The target was the ribonuclease P protein component from an unclassified Nitrospira.

Target sequence: MRSHRDIQAVKDHGRRISTALFNLLACKMDHIPSRVGIIVGRRFGNAVRRNRAKRVFRDLVRDSHSGLVSGSGILVFPKRDVLSSSRTDLLQAWKAALARMSLLRPD

Starting minibinder sequence: SEKERLKQYLFFLNALKNAIEEYGDVDLVSGPEPSKDNAEYAEKFNSFFEKADKSPGNDEEILKELKKLIKEFEEELKKIEKEEQ

This is the structural model for those sequences.
Amino acid sequence: MRSHRDIQAVKDHGRRISTALFNLLACKMDHIPSRVGIIVGRRFGNAVRRNRAKRVFRDLVRDSHSGLVSGSGILVFPKRDVLSSSRTDLLQAWKAALARMSLLRPD
Amino acid sequence: SEKERLKQYLFFLNALKNAIEEYGDVDLVSGPEPSKDNAEYAEKFNSFFEKADKSPGNDEEILKELKKLIKEFEEELKKIEKEEQ
């Protein structure tokens, strides 16, 4: 008998969104920089494909850095279709998700 | 409050730990700094990420340090909740 419920309560504190290209989990973390974890699981593909997905999302995070709020924890889980999507479509989906989750700073 | 910050930090740290354990590969990237960075526990949280940022691709070491930090924060939260009873 495990303390599954205790762990689940801590994990369920955040907000979630699912898109065609990735899943995203976000939560508040007051008084620290925003932190992004890019999670590419073993079922995504081989090491080459996983490393490419991580590079794609690292670049997306860097490109959106100046517009990102501080004080948020973000986990993104790319789906395999990311590798066959155009950069324009992926960037649009990424920024739309950030906006929906209130993770973008006002102009 | 200290208690709310610990809960926020633990939520993310546990989500990250579970993701690494279940899926494996992780990349960590930092966003903008907040205007205040002297809050209790924030410095320990930031120190972990600075270490992880300097050791990219070392998921085993990241997971070890993450578990240590989670345990430390869980013990602090228990102390706070005990004092409130």

All structures and effects on binding reported here came from computational prediction, and none was measured in a laboratory.

## Round 1: E21L

E21L moved predicted binding to the target neither up nor down. The binder's Glu21, in the first helix, had no consistent contact with the target, and the leucine found none either. The starting design remained the running best.

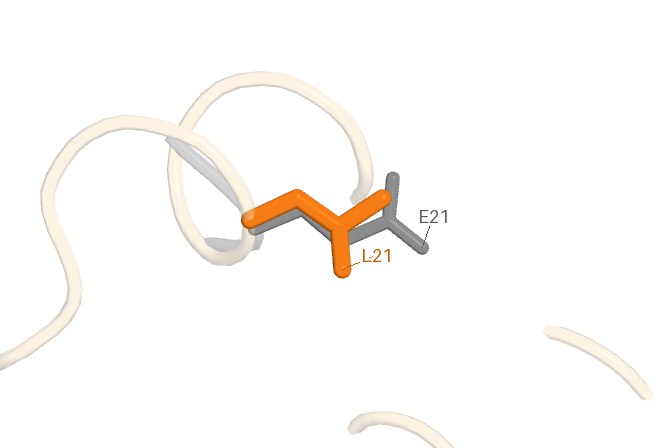
Close-up of E21L, with the old side chain gray and the new one orange; target residues, blue in these close-ups, are too distant here to be drawn. In every panel, a dashed line is a polar contact in that particular model; only those that persist from model to model count as bonds in the text.

## Round 2: Y9W, E33Y and F49N

Where Y9W, E33Y and F49N were made together, predicted affinity fell sharply. Beforehand, the binder's Tyr9 (first helix) had rested on target Met29 and Ile32 and hydrogen-bonded to the Asp30 backbone. Its loop residue Glu33 had touched target Pro33, and Phe49 (second helix) had lain against target Arg35. The variant could not be placed reliably on the target, so the loss could not be traced to any one change.

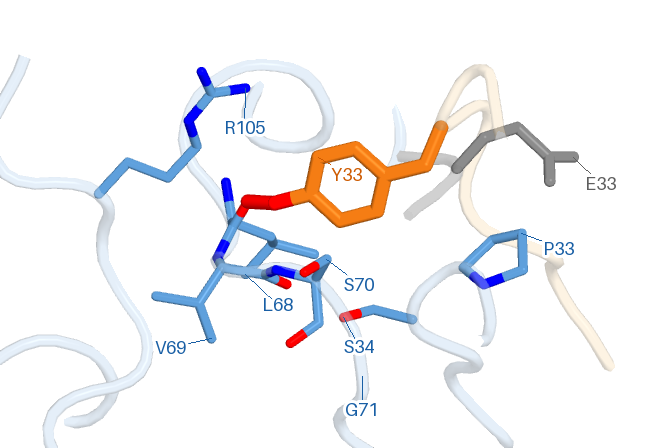
E33Y with target Pro33, Ser34, Leu68, Val69, Ser70, Gly71 and Arg105.

## Round 3: D25E

D25E was examined next, and predicted binding was essentially unaffected. Asp25, on the binder's strand, formed a backbone hydrogen bond with target Val40 and a salt bridge with Arg50. The longer glutamate kept both and also reached target Lys54. Either acid appeared to suit this basic patch, and the change was not kept.

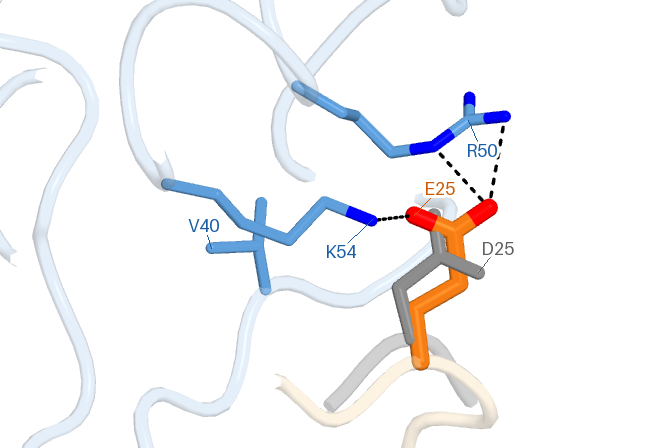
D25E with target Val40, Arg50 and Lys54.

## Round 4: S30A

With S30A in place, the binder was predicted to outbind the running best by a wide margin. Ser30, at the end of the binder's strand, had hydrogen-bonded to target Arg35, whereas Ala30 did so through its backbone. Along the strand, Asp25 settled against target Val40 and Arg50, and the Leu28 backbone bonded to target Arg58, while a few contacts elsewhere disappeared. Removing the hydroxyl may have let the strand seat better, although the contacts did not fully explain so large a gain. S30A was carried forward.

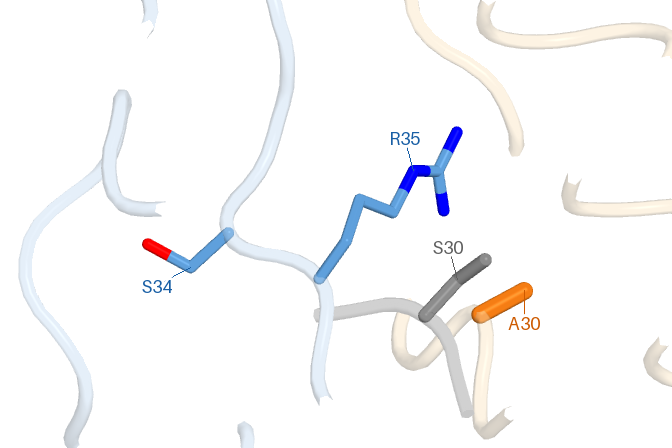
S30A with target Ser34 and Arg35.

## Round 5: F11Y, F45V and F49W

For F11Y, F45V and F49W together, the direction of predicted binding was upward. In the binder's first helix, Tyr11 kept the phenylalanine's contacts with target His13 and Cys27 but not Gly14. In the second helix, Val45 held target Ile32 and gave up Met29, while Ala42 and Asn46 also closed on that isoleucine.

The binder's Trp49 lay against target Arg35 and Val36, as Phe49 had, and added a hydrogen bond to the Val36 backbone. An indole NH can donate such a bond and a phenyl ring cannot, but no variant isolated this contribution. All three changes entered the running best.

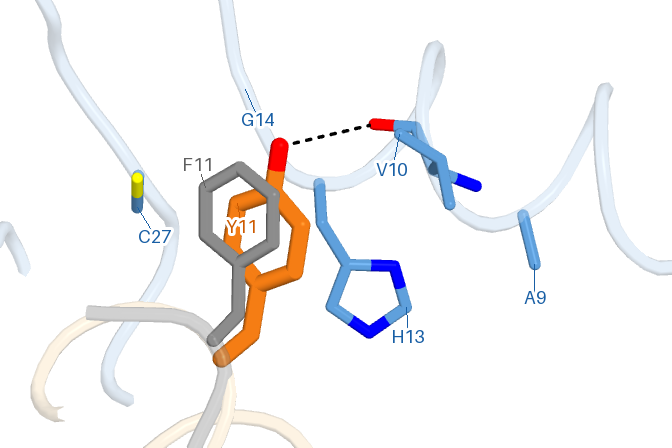
F11Y with target Ala9, Val10, His13, Gly14 and Cys27.

## Round 6: Y9N

Where Y9N was made, predicted affinity dropped steeply. Asparagine still touched target Met29 but lost the tyrosine's contact with Ile32 and its hydrogen bond to the Asp30 backbone. The binder's neighboring Gln8 also lost contacts with target Met29 and Asp30. Tyrosine's reach, ring and hydroxyl probably secured this part of the helix to the target loop, so Tyr9 was retained.

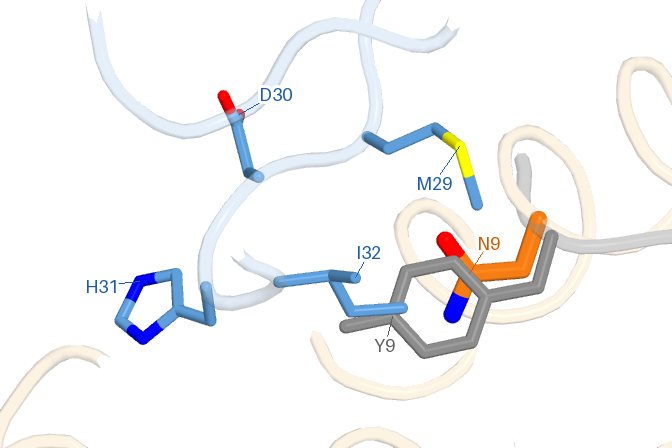
Y9N with target Met29, Asp30, His31 and Ile32.

## Round 7: A15I

This round examined A15I, which left predicted binding about the same. Ala15, in the binder's first helix, only grazed target Leu25 and Leu75, and isoleucine made firmer contact with Leu25. However, the binder's Tyr9 lost target Ile32 and its Tyr23 lost Phe77, so the added bulk may simply have traded one hydrophobic contact for others. The change was not adopted.

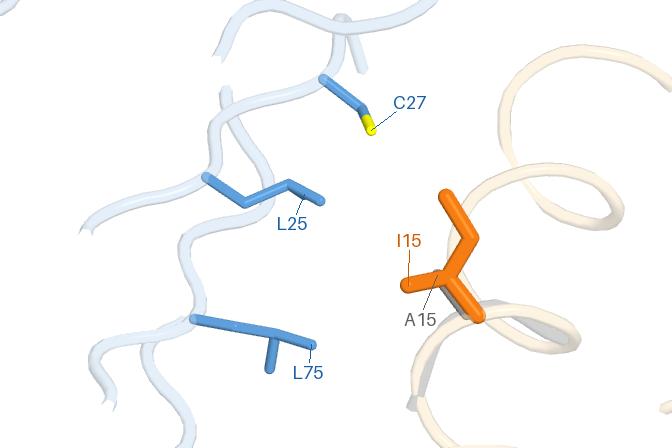
A15I with target Leu25, Cys27 and Leu75.

## Round 8: N18D

With N18D in place, the binder appeared in the prediction to match the running best. Neither asparagine nor aspartate at this first-helix position engaged the target consistently. Although the target is rich in basic residues, a negative charge without a partner brought no evident benefit, and Asn18 stayed.

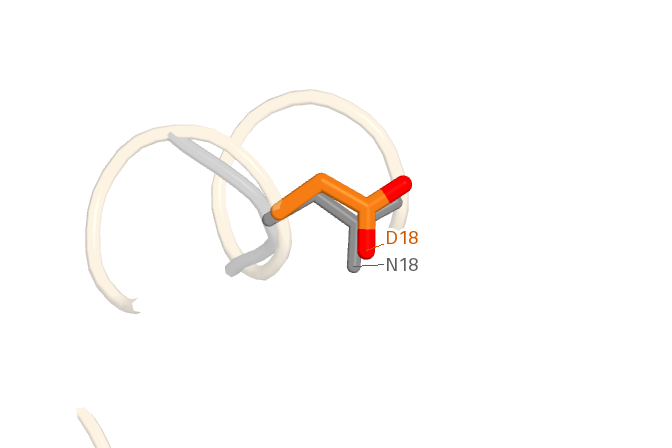
N18D, with no target residue near enough to be drawn.

## Round 9: L16G, L28I and S35G

L16G, L28I and S35G together sent predicted binding far downward. The binder's Leu16 (first helix) had leaned on target Leu75, and its Ser35 (loop) on Pro33, but the glycines hardly reached either. On the strand, Ile28 was as marginal a contact as Leu28. The binder's Ala42 and Asn46 also left target Ile32. Glycine removes packing surface and tends to destabilize helices, which made L16G a plausible but unproven cause. None of the changes was kept.

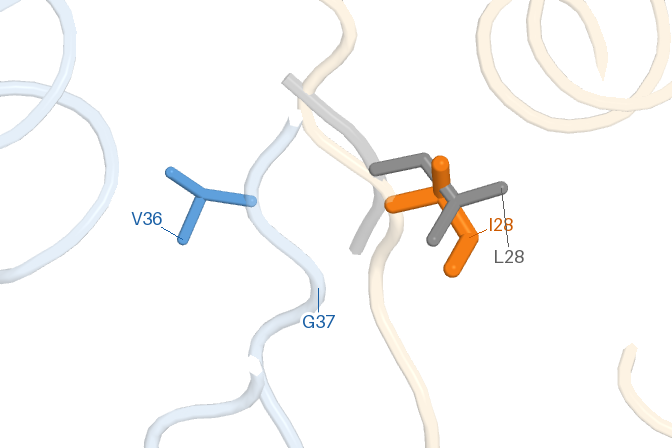
L28I with target Val36 and Gly37.

## Round 10: L16R

Where L16R alone was made, predicted affinity fell a long way. No dependable bound arrangement emerged once arginine replaced the binder leucine facing target Leu75. A long, charged side chain is presumably hard to accommodate against that nonpolar surface. Together with the glycine variant, this suggested that position 16 needed a hydrophobic side chain of about leucine's size, and Leu16 was retained.

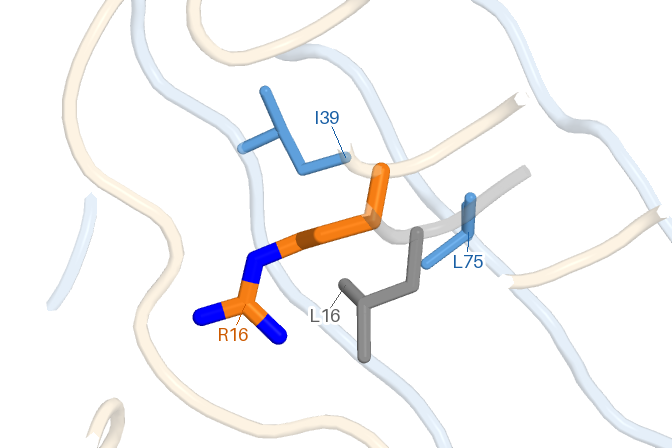
L16R with target Ile39 and Leu75.

## Round 11: A15I, Y23E and S35A

A15I, Y23E and S35A were examined together, and predicted binding was little affected. The binder's Ile15 again met target Leu25, and Ala35 kept the serine's contact with Pro33. At the end of the binder's first helix, Glu23 preserved the tyrosine's contacts with target Ile39 and Gly41, lost Phe77, and gained backbone hydrogen bonding with Arg42. New polar contacts may have offset lost aromatic packing. The running best was unchanged.

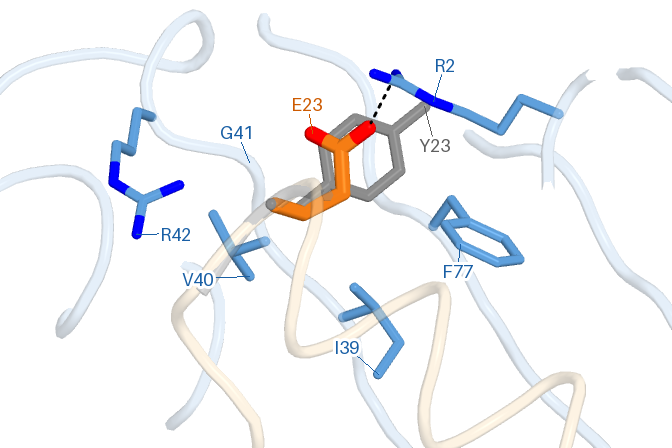
Y23E with target Arg2, Ile39, Val40, Gly41, Arg42 and Phe77.

## Round 12: I20F, D27W and A30D

With I20F, D27W and A30D in place, the binder was predicted to underperform the running best badly. In its first helix, Phe20 lost the slight contact Ile20 had with target Ile39, and Ala19 separated from target Phe77. On the strand, Trp27 kept the backbone hydrogen bond with target Ile38 and lay along Lys54, Arg55 and Arg58.

The binder's Asp30 formed a salt bridge with target Arg35, which the alanine had only brushed. That pairing did not rescue the combination, which was discarded. Since alanine had also outperformed serine, a polar side chain at position 30 may have been unfavorable.

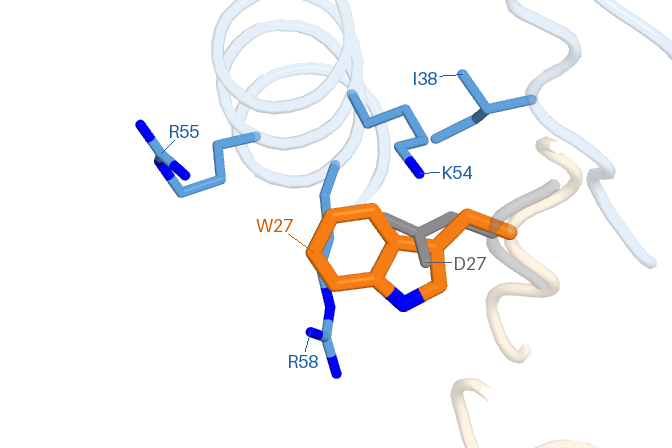
D27W with target Ile38, Lys54, Arg55 and Arg58.

## Round 13: R5K, Q8R and D25E

For R5K, Q8R and D25E, the predicted direction of binding was downward. In the binder's first helix, Lys5 kept the arginine's contact with target His31, hydrogen-bonded to it and also touched Asp30. Arg8 stayed against target Lys28 and formed a salt bridge with Asp30, but lacked the glutamine's hydrogen bonds to Asp30 and contact with Met29. Glu25 again bridged target Arg50 and Lys54.

The binder's Tyr9 and Asn46 both lost target Ile32. A looser fit around this target loop may have outweighed the new charge pairs, and the set was not kept.

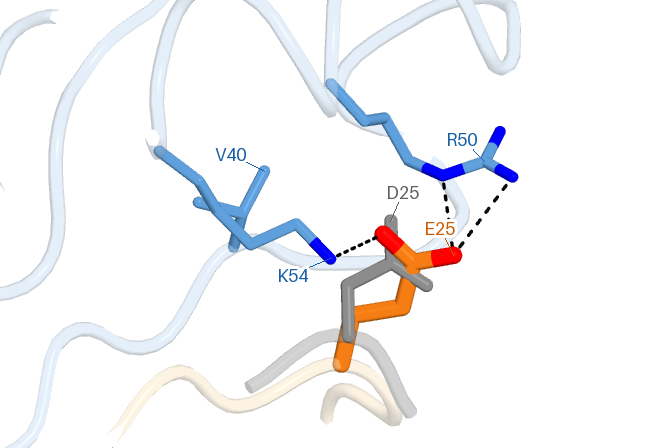
D25E with target Val40, Arg50 and Lys54.

## Round 14: D25E

Where D25E was made alone on the running best, predicted affinity was preserved. Glutamate kept the backbone hydrogen bond with target Val40 and the Arg50 salt bridge, adding Lys54 but losing the aspartate's packing against Val40. This pointed to R5K, Q8R or both as the source of the previous round's decline. Asp25 stayed.

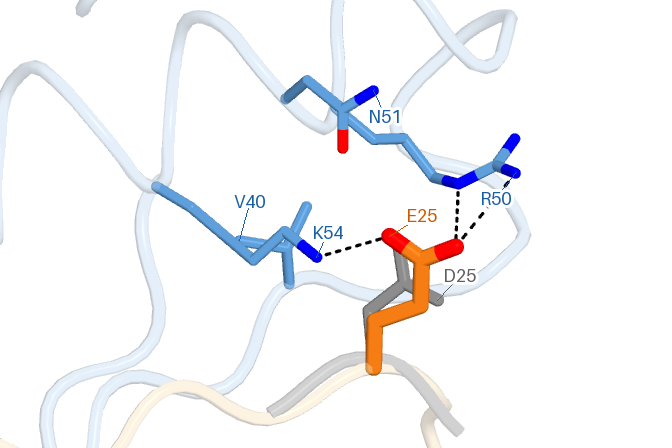
D25E with target Val40, Arg50, Asn51 and Lys54.

## Round 15: R5Y, F12R and N46A

This round examined R5Y, F12R and N46A, which greatly diminished predicted binding. The binder's Arg5 had touched target His31, and its Asn46 had met Ile32 and hydrogen-bonded to Arg35. Phe12, in the first helix, had occupied a largely nonpolar patch formed by target Cys27, Met29, Gly73, Ile74 and Leu75. The variant gave no trustworthy complex and was dropped. Burying a charge in that patch was a likely cause, though it was not tested separately.

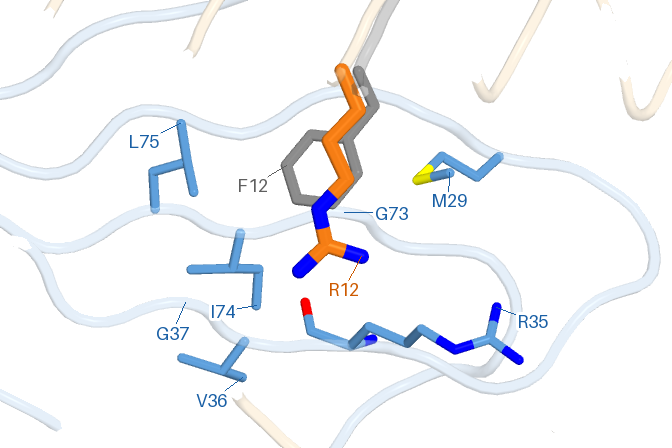
F12R with target Met29, Arg35, Val36, Gly37, Gly73, Ile74 and Leu75.

## Round 16: G31S, A42I and N46D

With G31S, A42I and N46D in place, the binder was expected to bind less well than the running best. Its loop residue Ser31, like the glycine, only skimmed the target, and Ile42 touched target Ile32 as the alanine had. Asp46 turned the asparagine's hydrogen bond with target Arg35 into a salt bridge but lost Ile32. That lost packing, or reduced loop flexibility without glycine, could have contributed. The changes were not adopted.

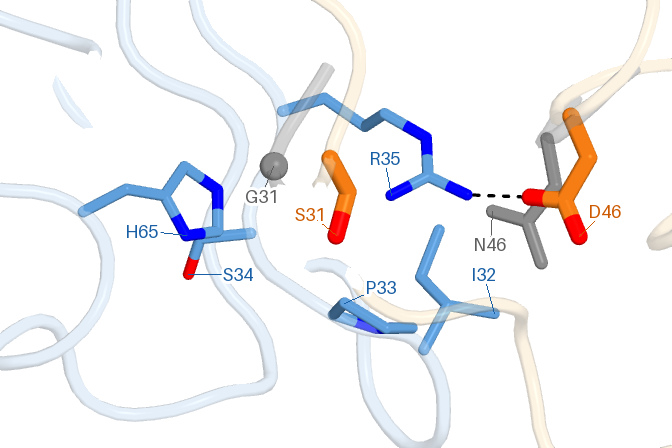
N46D and G31S with target Ile32, Pro33, Ser34, Arg35 and His65.

## Round 17: Y9D, F12V and D53E

Y9D, F12V and D53E shifted predicted binding strongly downward. The binder's Asp9 hydrogen-bonded to target His31 in place of all the tyrosine's contacts. Val12 still reached target Cys27 and Met29, but not Gly73, Ile74 or Leu75. In the second helix, Asp53 had formed salt bridges with target Arg58 and Arg62, whereas Glu53 held no lasting contact. Each change removed interactions, so none could be singled out, and all were discarded.

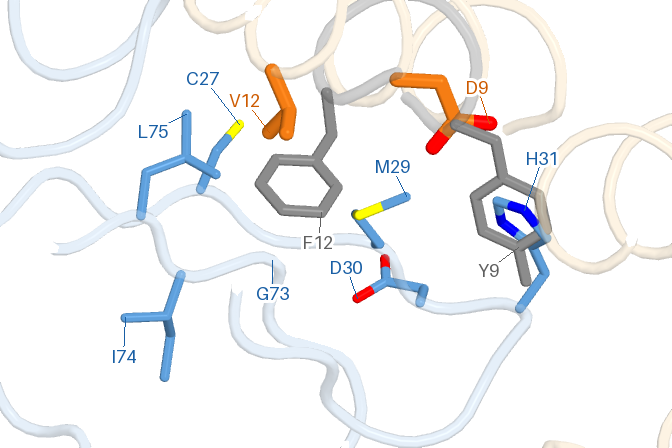
F12V and Y9D with target Cys27, Met29, Asp30, His31, Gly73, Ile74 and Leu75.

## Round 18: D27W

Where D27W was made alone, predicted affinity held level. Tryptophan exchanged the aspartate's packing against target Ile38 for contacts with Arg55 and Arg58, while keeping Lys54 and the backbone hydrogen bond to Ile38. The large loss in round 12 therefore probably involved I20F, A30D or both. D27W was not carried forward.

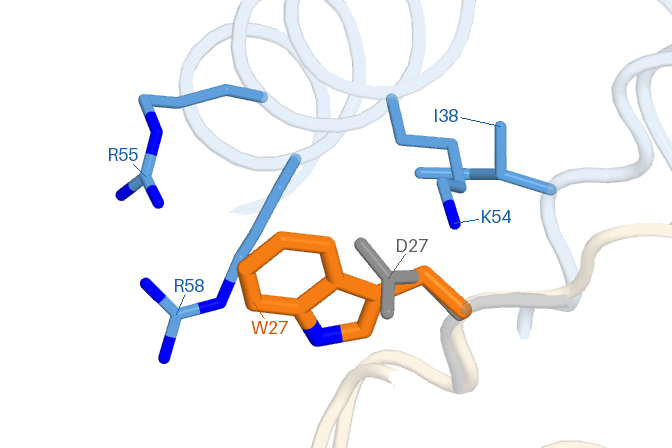
D27W with target Ile38, Lys54, Arg55 and Arg58.

## Round 19: D27K

D27K was examined, and predicted binding was largely unaffected. Lysine kept the backbone hydrogen bond with target Ile38 and lay against Ile38, Lys54 and Arg58, despite bringing a like charge near that arginine. Because acidic, aromatic and basic residues performed similarly, binder position 27 probably contributed mainly through its backbone. Asp27 was retained.

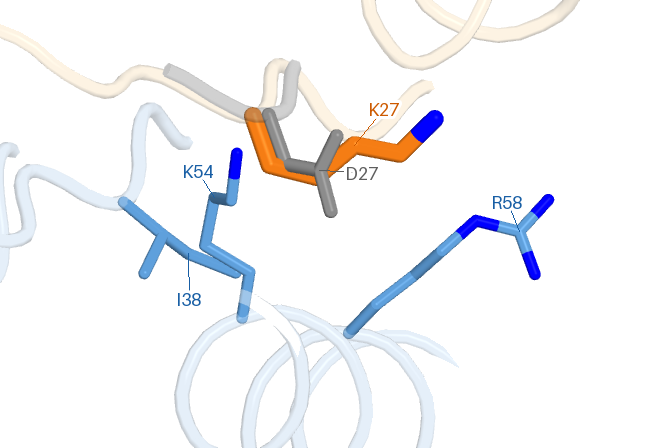
D27K with target Ile38, Lys54 and Arg58.

## The resulting design

The best design overall was that of round 5, carrying S30A, F11Y, F45V and F49W. It was predicted to bind far better than the starting design, with a confidently modelled interface.

Final sequence: SEKERLKQYLYFLNALKNAIEEYGDVDLVAGPEPSKDNAEYAEKVNSFWEKADKSPGNDEEILKELKKLIKEFEEELKKIEKEEQ

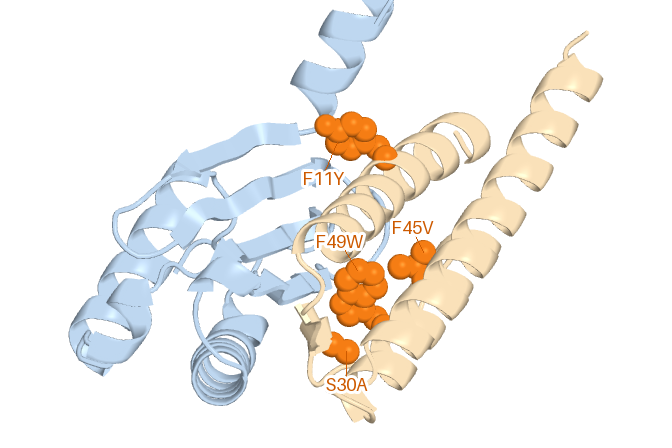
The whole final complex, with the target pale blue, the binder pale orange and side chains that differ from the start as orange spheres.

## What the predictions favored

The predictions favored a binder helix with hydrophobic side chains against the target's sheet and adjoining loop. Binder Tyr9 spanned target Met29 and Ile32 and bonded to the Asp30 backbone, supported by Gln8. Binder Phe12 covered the patch from target Cys27 to Leu75, and Leu16 met Leu75. Every variant that shrank or charged position 9, 12 or 16 fared much worse in prediction, although only Y9N and L16R were tested alone.

The binder's strand paired through its backbone at positions 25, 27 and 29 with target Val40, Ile38 and Val36. Either acid served at binder position 25, opposite target Arg50, while position 27 tolerated varied chemistry and position 30 did best as a small, nonpolar alanine. In the second helix, the favored arrangement placed Val45 and Asn46 on target Ile32, Trp49 against Arg35 and Val36, and Asp53 between Arg58 and Arg62, though none of these was tested singly.

The predictions argued against giving up close packing, especially around target Met29 and Ile32, for extra charge pairs, as no added salt bridge came with an improvement. Changes at binder positions 18 and 21, away from the target, offered no predicted gain.